# Side-chain changes in a nanobody against a HEAT repeat protein

The nanobody covered a largely helical surface of a cyanobacterial HEAT repeat domain-containing protein, where aliphatic side chains and a tryptophan lay among polar and acidic residues. All structures and binding effects described here were computed, not measured.

Target sequence: MSTELIVINLLLERLQDEDSDVRRSAASALGEFGKQSRDLIPRLVQWISEHQDSEYVGGGIDVLWDLVAEG

Starting nanobody: DVQLVESGGGLVQPGGSLRLSCAASGFMSDRMLMSWFRQAPGKEREFIGAISGESGETYYAVSEKGRFTISRDNSKNTLYLQMNSLRPEDTAVYYCAAFPKKSRKRTKRRFDYWGQGTLVTVSS

The predicted pose of the binder on its target:
Amino acid sequence: MSTELIVINLLLERLQDEDSDVRRSAASALGEFGKQSRDLIPRLVQWISEHQDSEYVGGGIDVLWDLVAEG
Amino acid sequence: DVQLVESGGGLVQPGGSLRLSCAASGFMSDRMLMSWFRQAPGKEREFIGAISGESGETYYAVSEKGRFTISRDNSKNTLYLQMNSLRPEDTAVYYCAAFPKKSRKRTKRRFDYWGQGTLVTVSS
Repeated sequence: MSTELIVINLLLERLQDEDSDVRRSAASALGEFGKQSRDLIPRLVQWISEHQDSEYVGGGIDVLWDLVAEG
Repeated sequence: DVQLVESGGGLVQPGGSLRLSCAASGFMSDRMLMSWFRQAPGKEREFIGAISGESGETYYAVSEKGRFTISRDNSKNTLYLQMNSLRPEDTAVYYCAAFPKKSRKRTKRRFDYWGQGTLVTVSS
């Protein structure tokens, strides 16, 4: 398993942290990571599909749309 | 409401090809990420790939590198999954899903639109 994938998974777990500062930092880090890695978008879509009922899924959704090539 | 209906599944031999279709009807937005997933018996649902409705950009899971191609026919509101070099481990129920883009106005949007699935069996 690549180090890149391990880091992505850890950041995705932190998107559900109770602390809003932790969630915001994780989302920011994912956004920066996704600018350099095309592997993040498929993993984000998978994560969103698994967490549709989470009250914190919105952070992942925001990162996804920042990365999708639509402006 | 959006309705998604998959078709094209069936029995195919290893090494074969199959094209799945997902017809979308009802409420539609060009601001959707249209996706394919699959789920084999006893396994978690697995993302295959997606296409942006606005830009047409495609995104594929690394594990499906080079064997599967997603395309869309806008005139028919239909999403396609072309599967080549099929293997027994590709046996699964294949699902089409839609994820509306976040609008400038706040809305509750997520992966809420799923088809019923179409079974693909790869076996000699």

Residues are numbered sequentially along each chain, not by an antibody scheme. Every change was made in the binder, and each mutant was built from and compared with the current lead, initially the starting nanobody. Changes were kept only where stated.

## Mutant 1

Lysine 101 in CDR3, which lay against target Trp65 and Glu70, was changed to asparagine. Predicted binding deteriorated. No reliable pose emerged, but asparagine may have been too short to reproduce lysine's contact with the tryptophan.

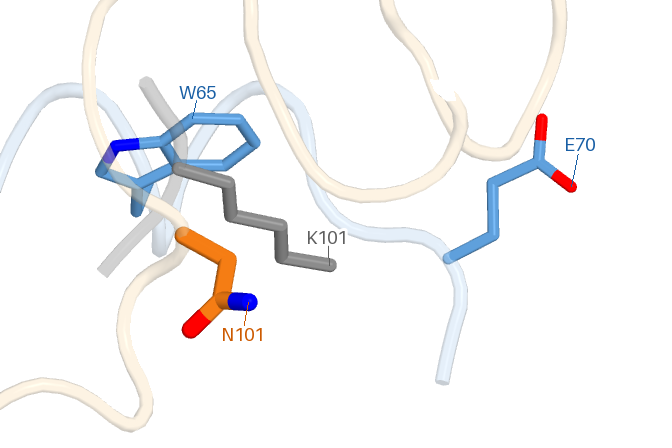
Lysine 101 (gray) to asparagine (orange), with target Trp65 and Glu70 (blue). Only one of the repeated predictions is pictured each time, with dashes for its possible hydrogen bonds; only those that persist from model to model count as bonds in the text.

## Mutant 2

Methionine 32 in CDR1 was changed to aspartate, and phenylalanine 111 in CDR3 to serine. The methionine had grazed target Trp65, while the phenylalanine had no consistent partner. Modelled binding deteriorated sharply. The binder could not be placed confidently, and neither change could be blamed individually.

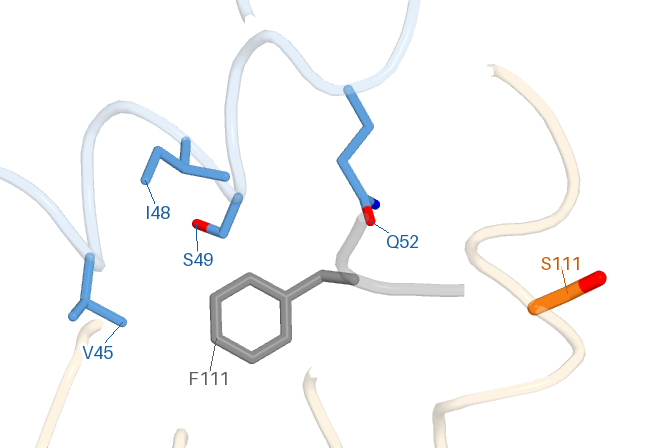
Phenylalanine 111 to serine, overlaid on the earlier pose, with target Val45, Ile48, Ser49 and Gln52.

## Mutant 3

Proline 100, which brushed target Trp65, was changed to aspartate, and lysine 101, against target Trp65 and Glu70, to arginine. Expected binding was weaker than the current lead's. Without a dependable pose, the cause remained unclear.

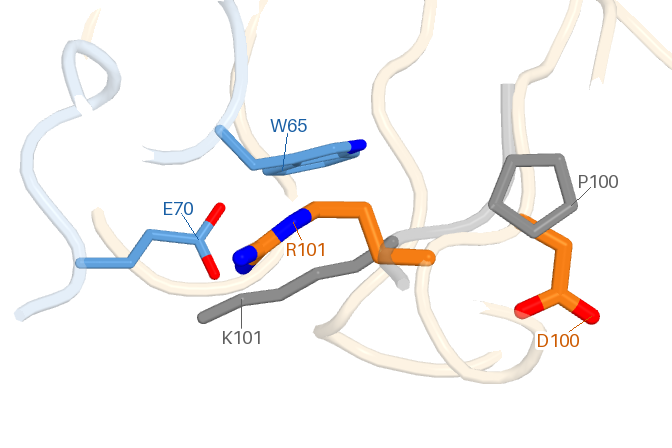
Proline 100 to aspartate and lysine 101 to arginine, overlaid on the earlier pose, with target Trp65 and Glu70.

## Mutant 4

In CDR3, serine 103 was changed to histidine and threonine 107 to arginine. Neither had touched the target consistently. Predicted affinity rose, and this mutant became the current lead.

His103 met target Ile61, Arg107 found no stable partner, and binder Ser52 lost its hydrogen bond to target Glu70. The histidine ring plausibly covered exposed nonpolar surface, although the two changes were not tested separately.

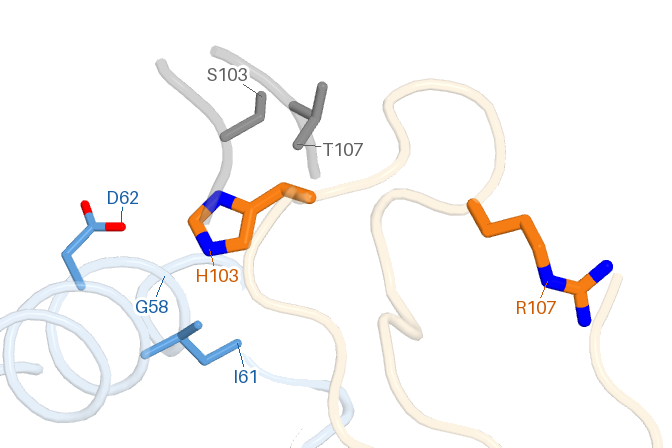
Serine 103 to histidine and threonine 107 to arginine, with the old binder overlaid on the new pose beside target Gly58, Ile61 and Asp62.

## Mutant 5

Proline 100, still at the fringe of target Trp65, was changed to aspartate on its own. The mutant was expected to bind more weakly than the current lead. Asp100 made similarly marginal contact, while binder Phe99 reached target Trp65 and binder Asp112 left target Gln52. Because proline restricts the backbone, it may have helped to shape CDR3.

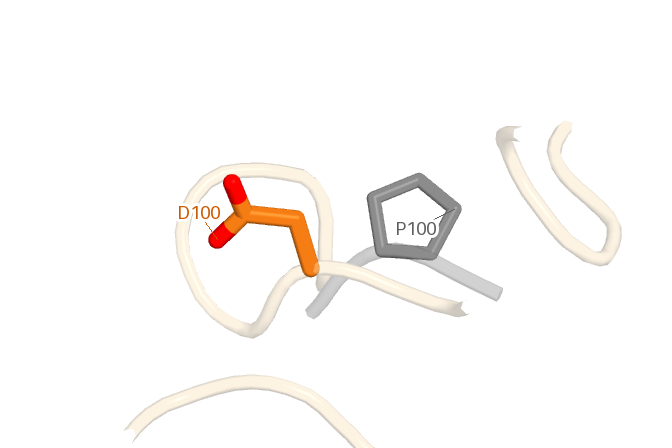
Proline 100 to aspartate, with no target residue near enough to draw.

## Mutant 6

Arginine 110 in CDR3, which skimmed target Gln52 and Asp53, was changed to glutamate. Introducing this change lowered predicted binding. Glu110 had no lasting contact, and the charge reversal probably replaced attraction to target Asp53 with repulsion.

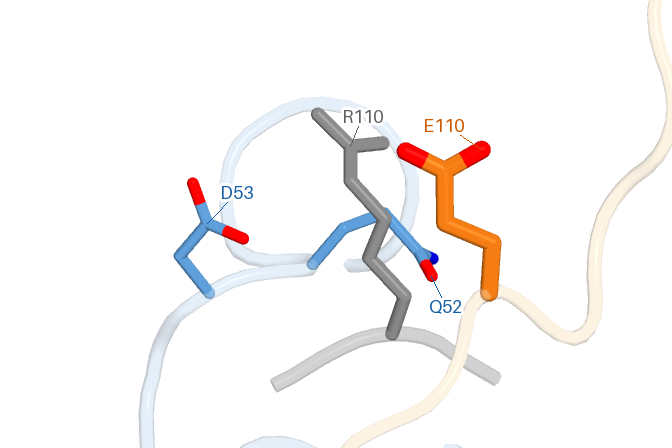
Arginine 110 to glutamate, with target Gln52 and Asp53.

## Mutant 7

Aspartate 112 in CDR3, which rested on target Gln52, was changed to isoleucine. Computed binding improved, and the change was carried forward.

Ile112 contacted target Ile48 and Ser49 as well as Gln52, and binder Val62 met target Asp39. Burying a carboxylate costs favorable interactions with water, so a hydrocarbon side chain probably suited this partly nonpolar patch better.

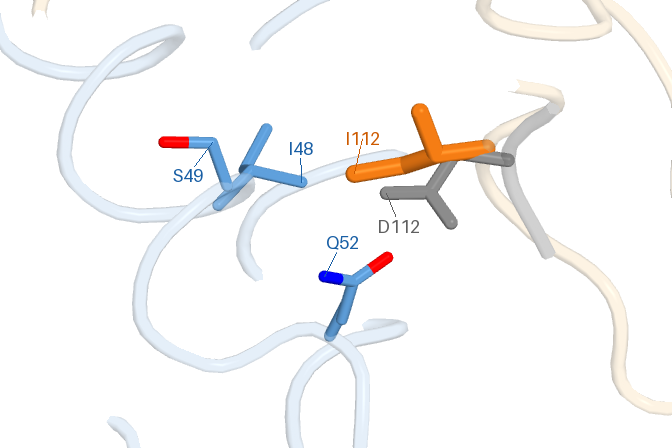
Aspartate 112 to isoleucine, with target Ile48, Ser49 and Gln52.

## Mutant 8

Leucine 33 in CDR1 was changed to glycine, and lysine 101 to arginine. Both had contacted target Trp65, and the leucine also met target Leu64. Predicted binding deteriorated greatly. No trustworthy pose resulted. Removing the leucine side chain may have left a cavity, though the arginine could also have contributed.

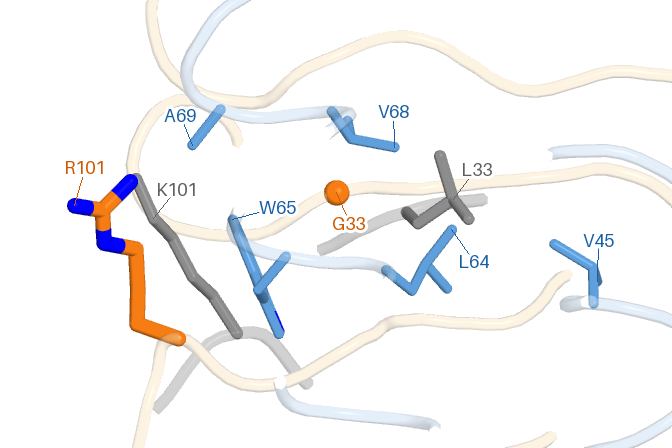
Leucine 33 to glycine and lysine 101 to arginine, with target Leu64, Trp65 and Val68.

## Mutant 9

Phenylalanine 111, which by now lay against target Val57 and Ile61, was changed to valine. Expected binding was stronger than the current lead's, and this mutant took its place.

Val111 retained target Ile61 and exchanged Val57 for Gln52. A compact hydrophobic group may have fitted more easily than the ring, although the contacts alone did not explain the gain.

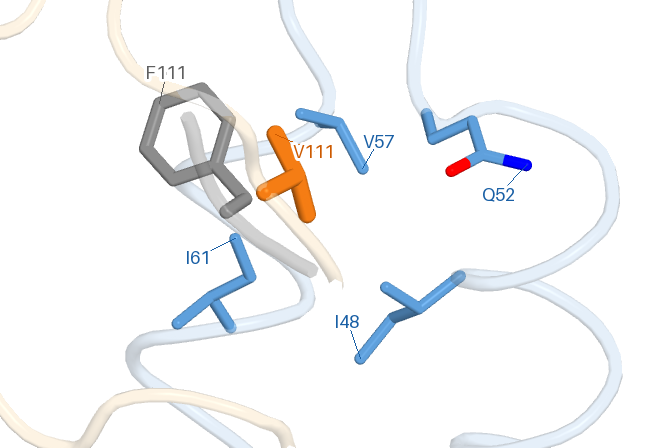
Phenylalanine 111 to valine, with target Ile48, Gln52, Val57 and Ile61.

## Mutant 10

Serine 52 in CDR2, only just in reach of target Val68, was changed to histidine. Predicted affinity held about steady, and the current lead stayed. His52 contacted target Trp65, Val68 and Glu70, showing that added contacts need not improve a design.

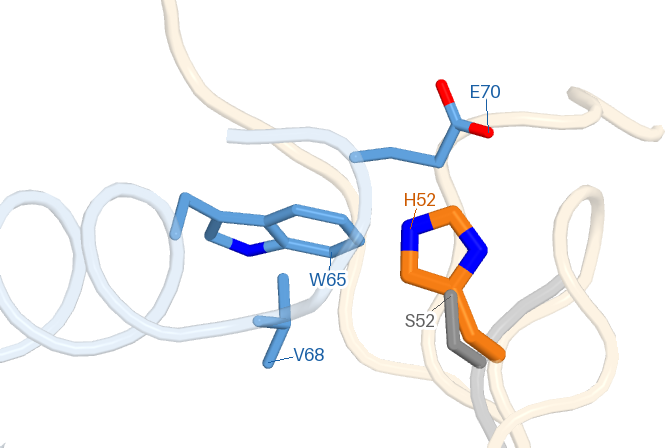
Serine 52 to histidine, with target Trp65, Val68 and Glu70.

## Mutant 11

Tyrosine 59 in CDR2, which spanned target Ile41 and Val68, was changed to tryptophan. The mutant was expected to bind about as tightly as the current lead and was not kept. Trp59 retained both partners and added target Pro42, suggesting that either aromatic side chain covered this patch adequately.

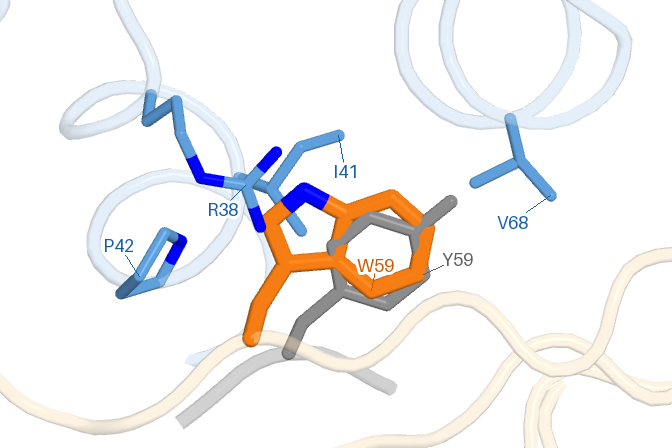
Tyrosine 59 to tryptophan, with target Arg38, Ile41, Pro42 and Val68.

## Mutant 12

Methionine 32 and lysine 101 were both changed to arginine. Each had touched target Trp65, the methionine only lightly. Introducing the pair lowered modelled binding.

Both arginines kept similar contacts, and others formed elsewhere, but binder Leu33 lost target Trp65 and binder Val111 lost target Ile61. These hydrophobic losses may have outweighed the gains.

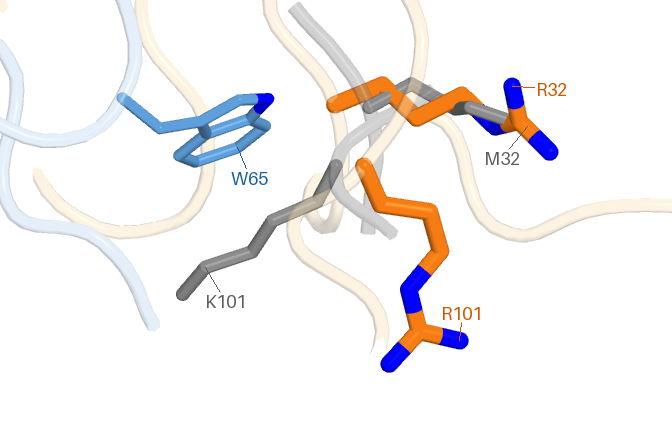
Methionine 32 and lysine 101 to arginine, with target Trp65.

## Mutant 13

Tyrosine 59, against target Ile41 and Val68, was changed to isoleucine. Binding was predicted to deteriorate. Ile59 touched target Ile41 and Pro42 but not Val68. Hydrophobicity was apparently insufficient without the reach of a ring.

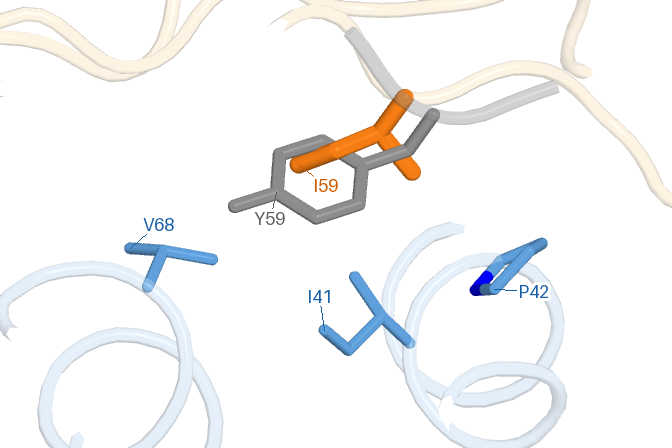
Tyrosine 59 to isoleucine, with target Ile41, Pro42 and Val68.

## Mutant 14

Phenylalanine 99 in CDR3, seated on target Val45 and Ile48, was changed to arginine. Computed binding deteriorated severely. The pose was uncertain, but a charged group would probably be costly to bury against these aliphatic residues.

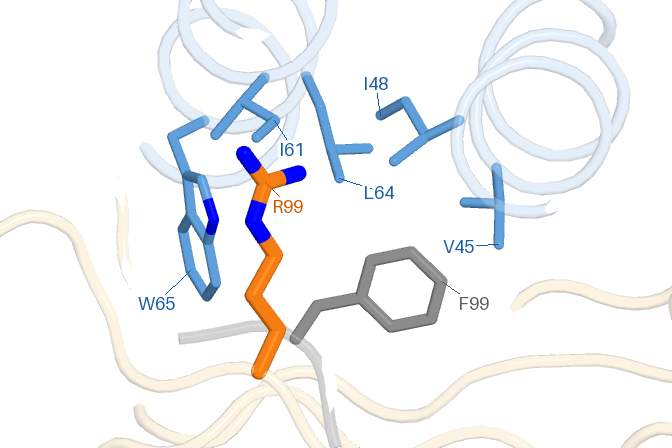
Phenylalanine 99 to arginine, overlaid on the earlier pose, with target Val45, Ile48, Ile61, Leu64 and Trp65.

## Mutant 15

Tyrosine 59, bridging target Ile41 and Val68, was changed to arginine. Expected binding was far weaker than the current lead's.

Arg59 kept target Val68 and hydrogen-bonded to the backbone of target Leu67, but the binder shifted. Despite new contacts elsewhere, its framework residues Phe37, Arg45 and Phe47 lost interactions with target Ser49, Gln46 and Val45, respectively. Accommodating a charge at this nonpolar patch may have disturbed the wider interface.

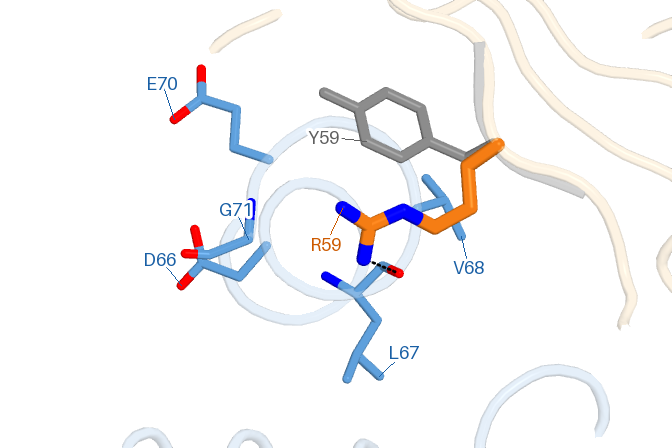
Tyrosine 59 to arginine, with the old binder overlaid on the new pose beside target Leu67, Val68 and Glu70.

## Mutant 16

Arginine 31, which grazed target Trp65, was changed to glutamate, and leucine 33, against target Leu64 and Trp65, to tyrosine. Predicted affinity fell steeply.

Glu31 remained peripheral, and Tyr33 added target Val68 to leucine's partners. However, binder Phe47 lost target Gln46 and binder Ile112 lost target Ser49. The larger ring may have wedged the surfaces apart, or the acidic target may have repelled the glutamate.

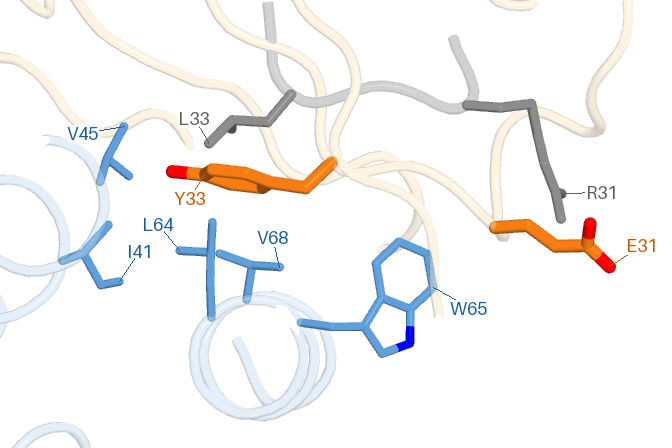
Arginine 31 to glutamate and leucine 33 to tyrosine, with target Leu64, Trp65 and Val68.

## Mutant 17

Glutamate 57 in CDR2, which had no regular partner, was changed to glutamine, and lysine 101, against target Trp65, to valine. The mutant was expected to bind more weakly than the current lead.

In a shifted pose, Gln57 scarcely reached target Gly71 and Val101 only brushed target Trp65. Binder Arg110 gained a salt bridge to target Asp62, but contacts lost by binder Leu33, Val111 and Ile112 probably mattered more.

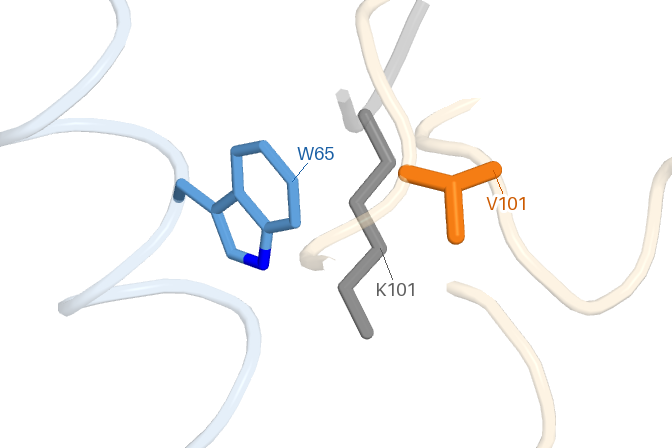
Lysine 101 to valine, with target Trp65.

## Mutant 18

Phenylalanine 99, on target Val45 and Ile48, was changed to alanine, and lysine 101, on target Trp65, to serine. Introducing both greatly lowered predicted binding. No convincing pose emerged, but the shortened side chains presumably left nonpolar surface uncovered.

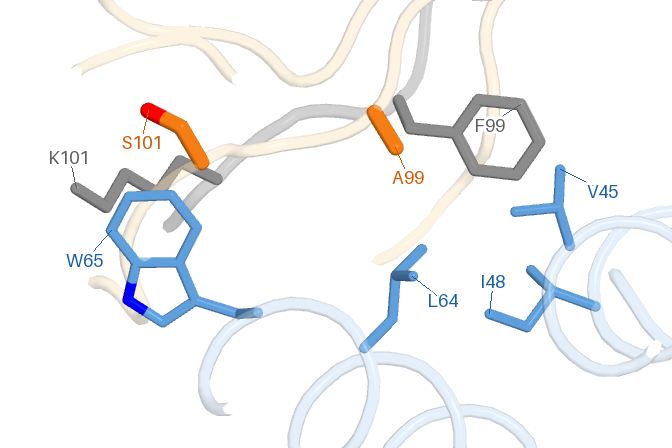
Phenylalanine 99 to alanine and lysine 101 to serine, with target Val45, Ile48, Leu64 and Trp65.

## The final design and the target's preferences

Mutant 9 was the best overall. It differed from the start at His103, Arg107, Val111 and Ile112 and was predicted to bind far better, with a confidently modelled interface.

Final sequence: DVQLVESGGGLVQPGGSLRLSCAASGFMSDRMLMSWFRQAPGKEREFIGAISGESGETYYAVSEKGRFTISRDNSKNTLYLQMNSLRPEDTAVYYCAAFPKKHRKRRKRRVIYWGQGTLVTVSS

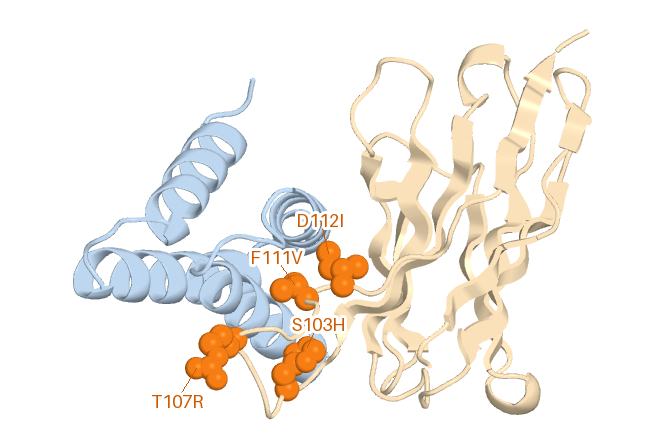
The final complex, with the target pale blue, the binder pale orange and side chains differing from the start as orange spheres.

The predictions favored a closely fitted hydrophobic interface. Binder Phe99 covered target Val45 and Ile48, Leu33 covered target Leu64 and Trp65, and an aromatic residue at position 59 spanned target Ile41 and Val68. The binder's framework contributed aromatic contacts through Phe37, Phe47 and Trp114, plus backbone hydrogen bonds to target Gln46, although these positions were never varied.

In CDR3, the predictions favored branched aliphatic residues at 111 and 112, proline at 100, lysine at 101 beside target Trp65, and His103 and Arg107 as a pair. They disfavored arginine at binder positions 59 and 99 and acidic residues at 100, 110 and 112. On the less certain evidence of paired changes, they also argued against shrinking Phe99 or making Leu33 much smaller or larger.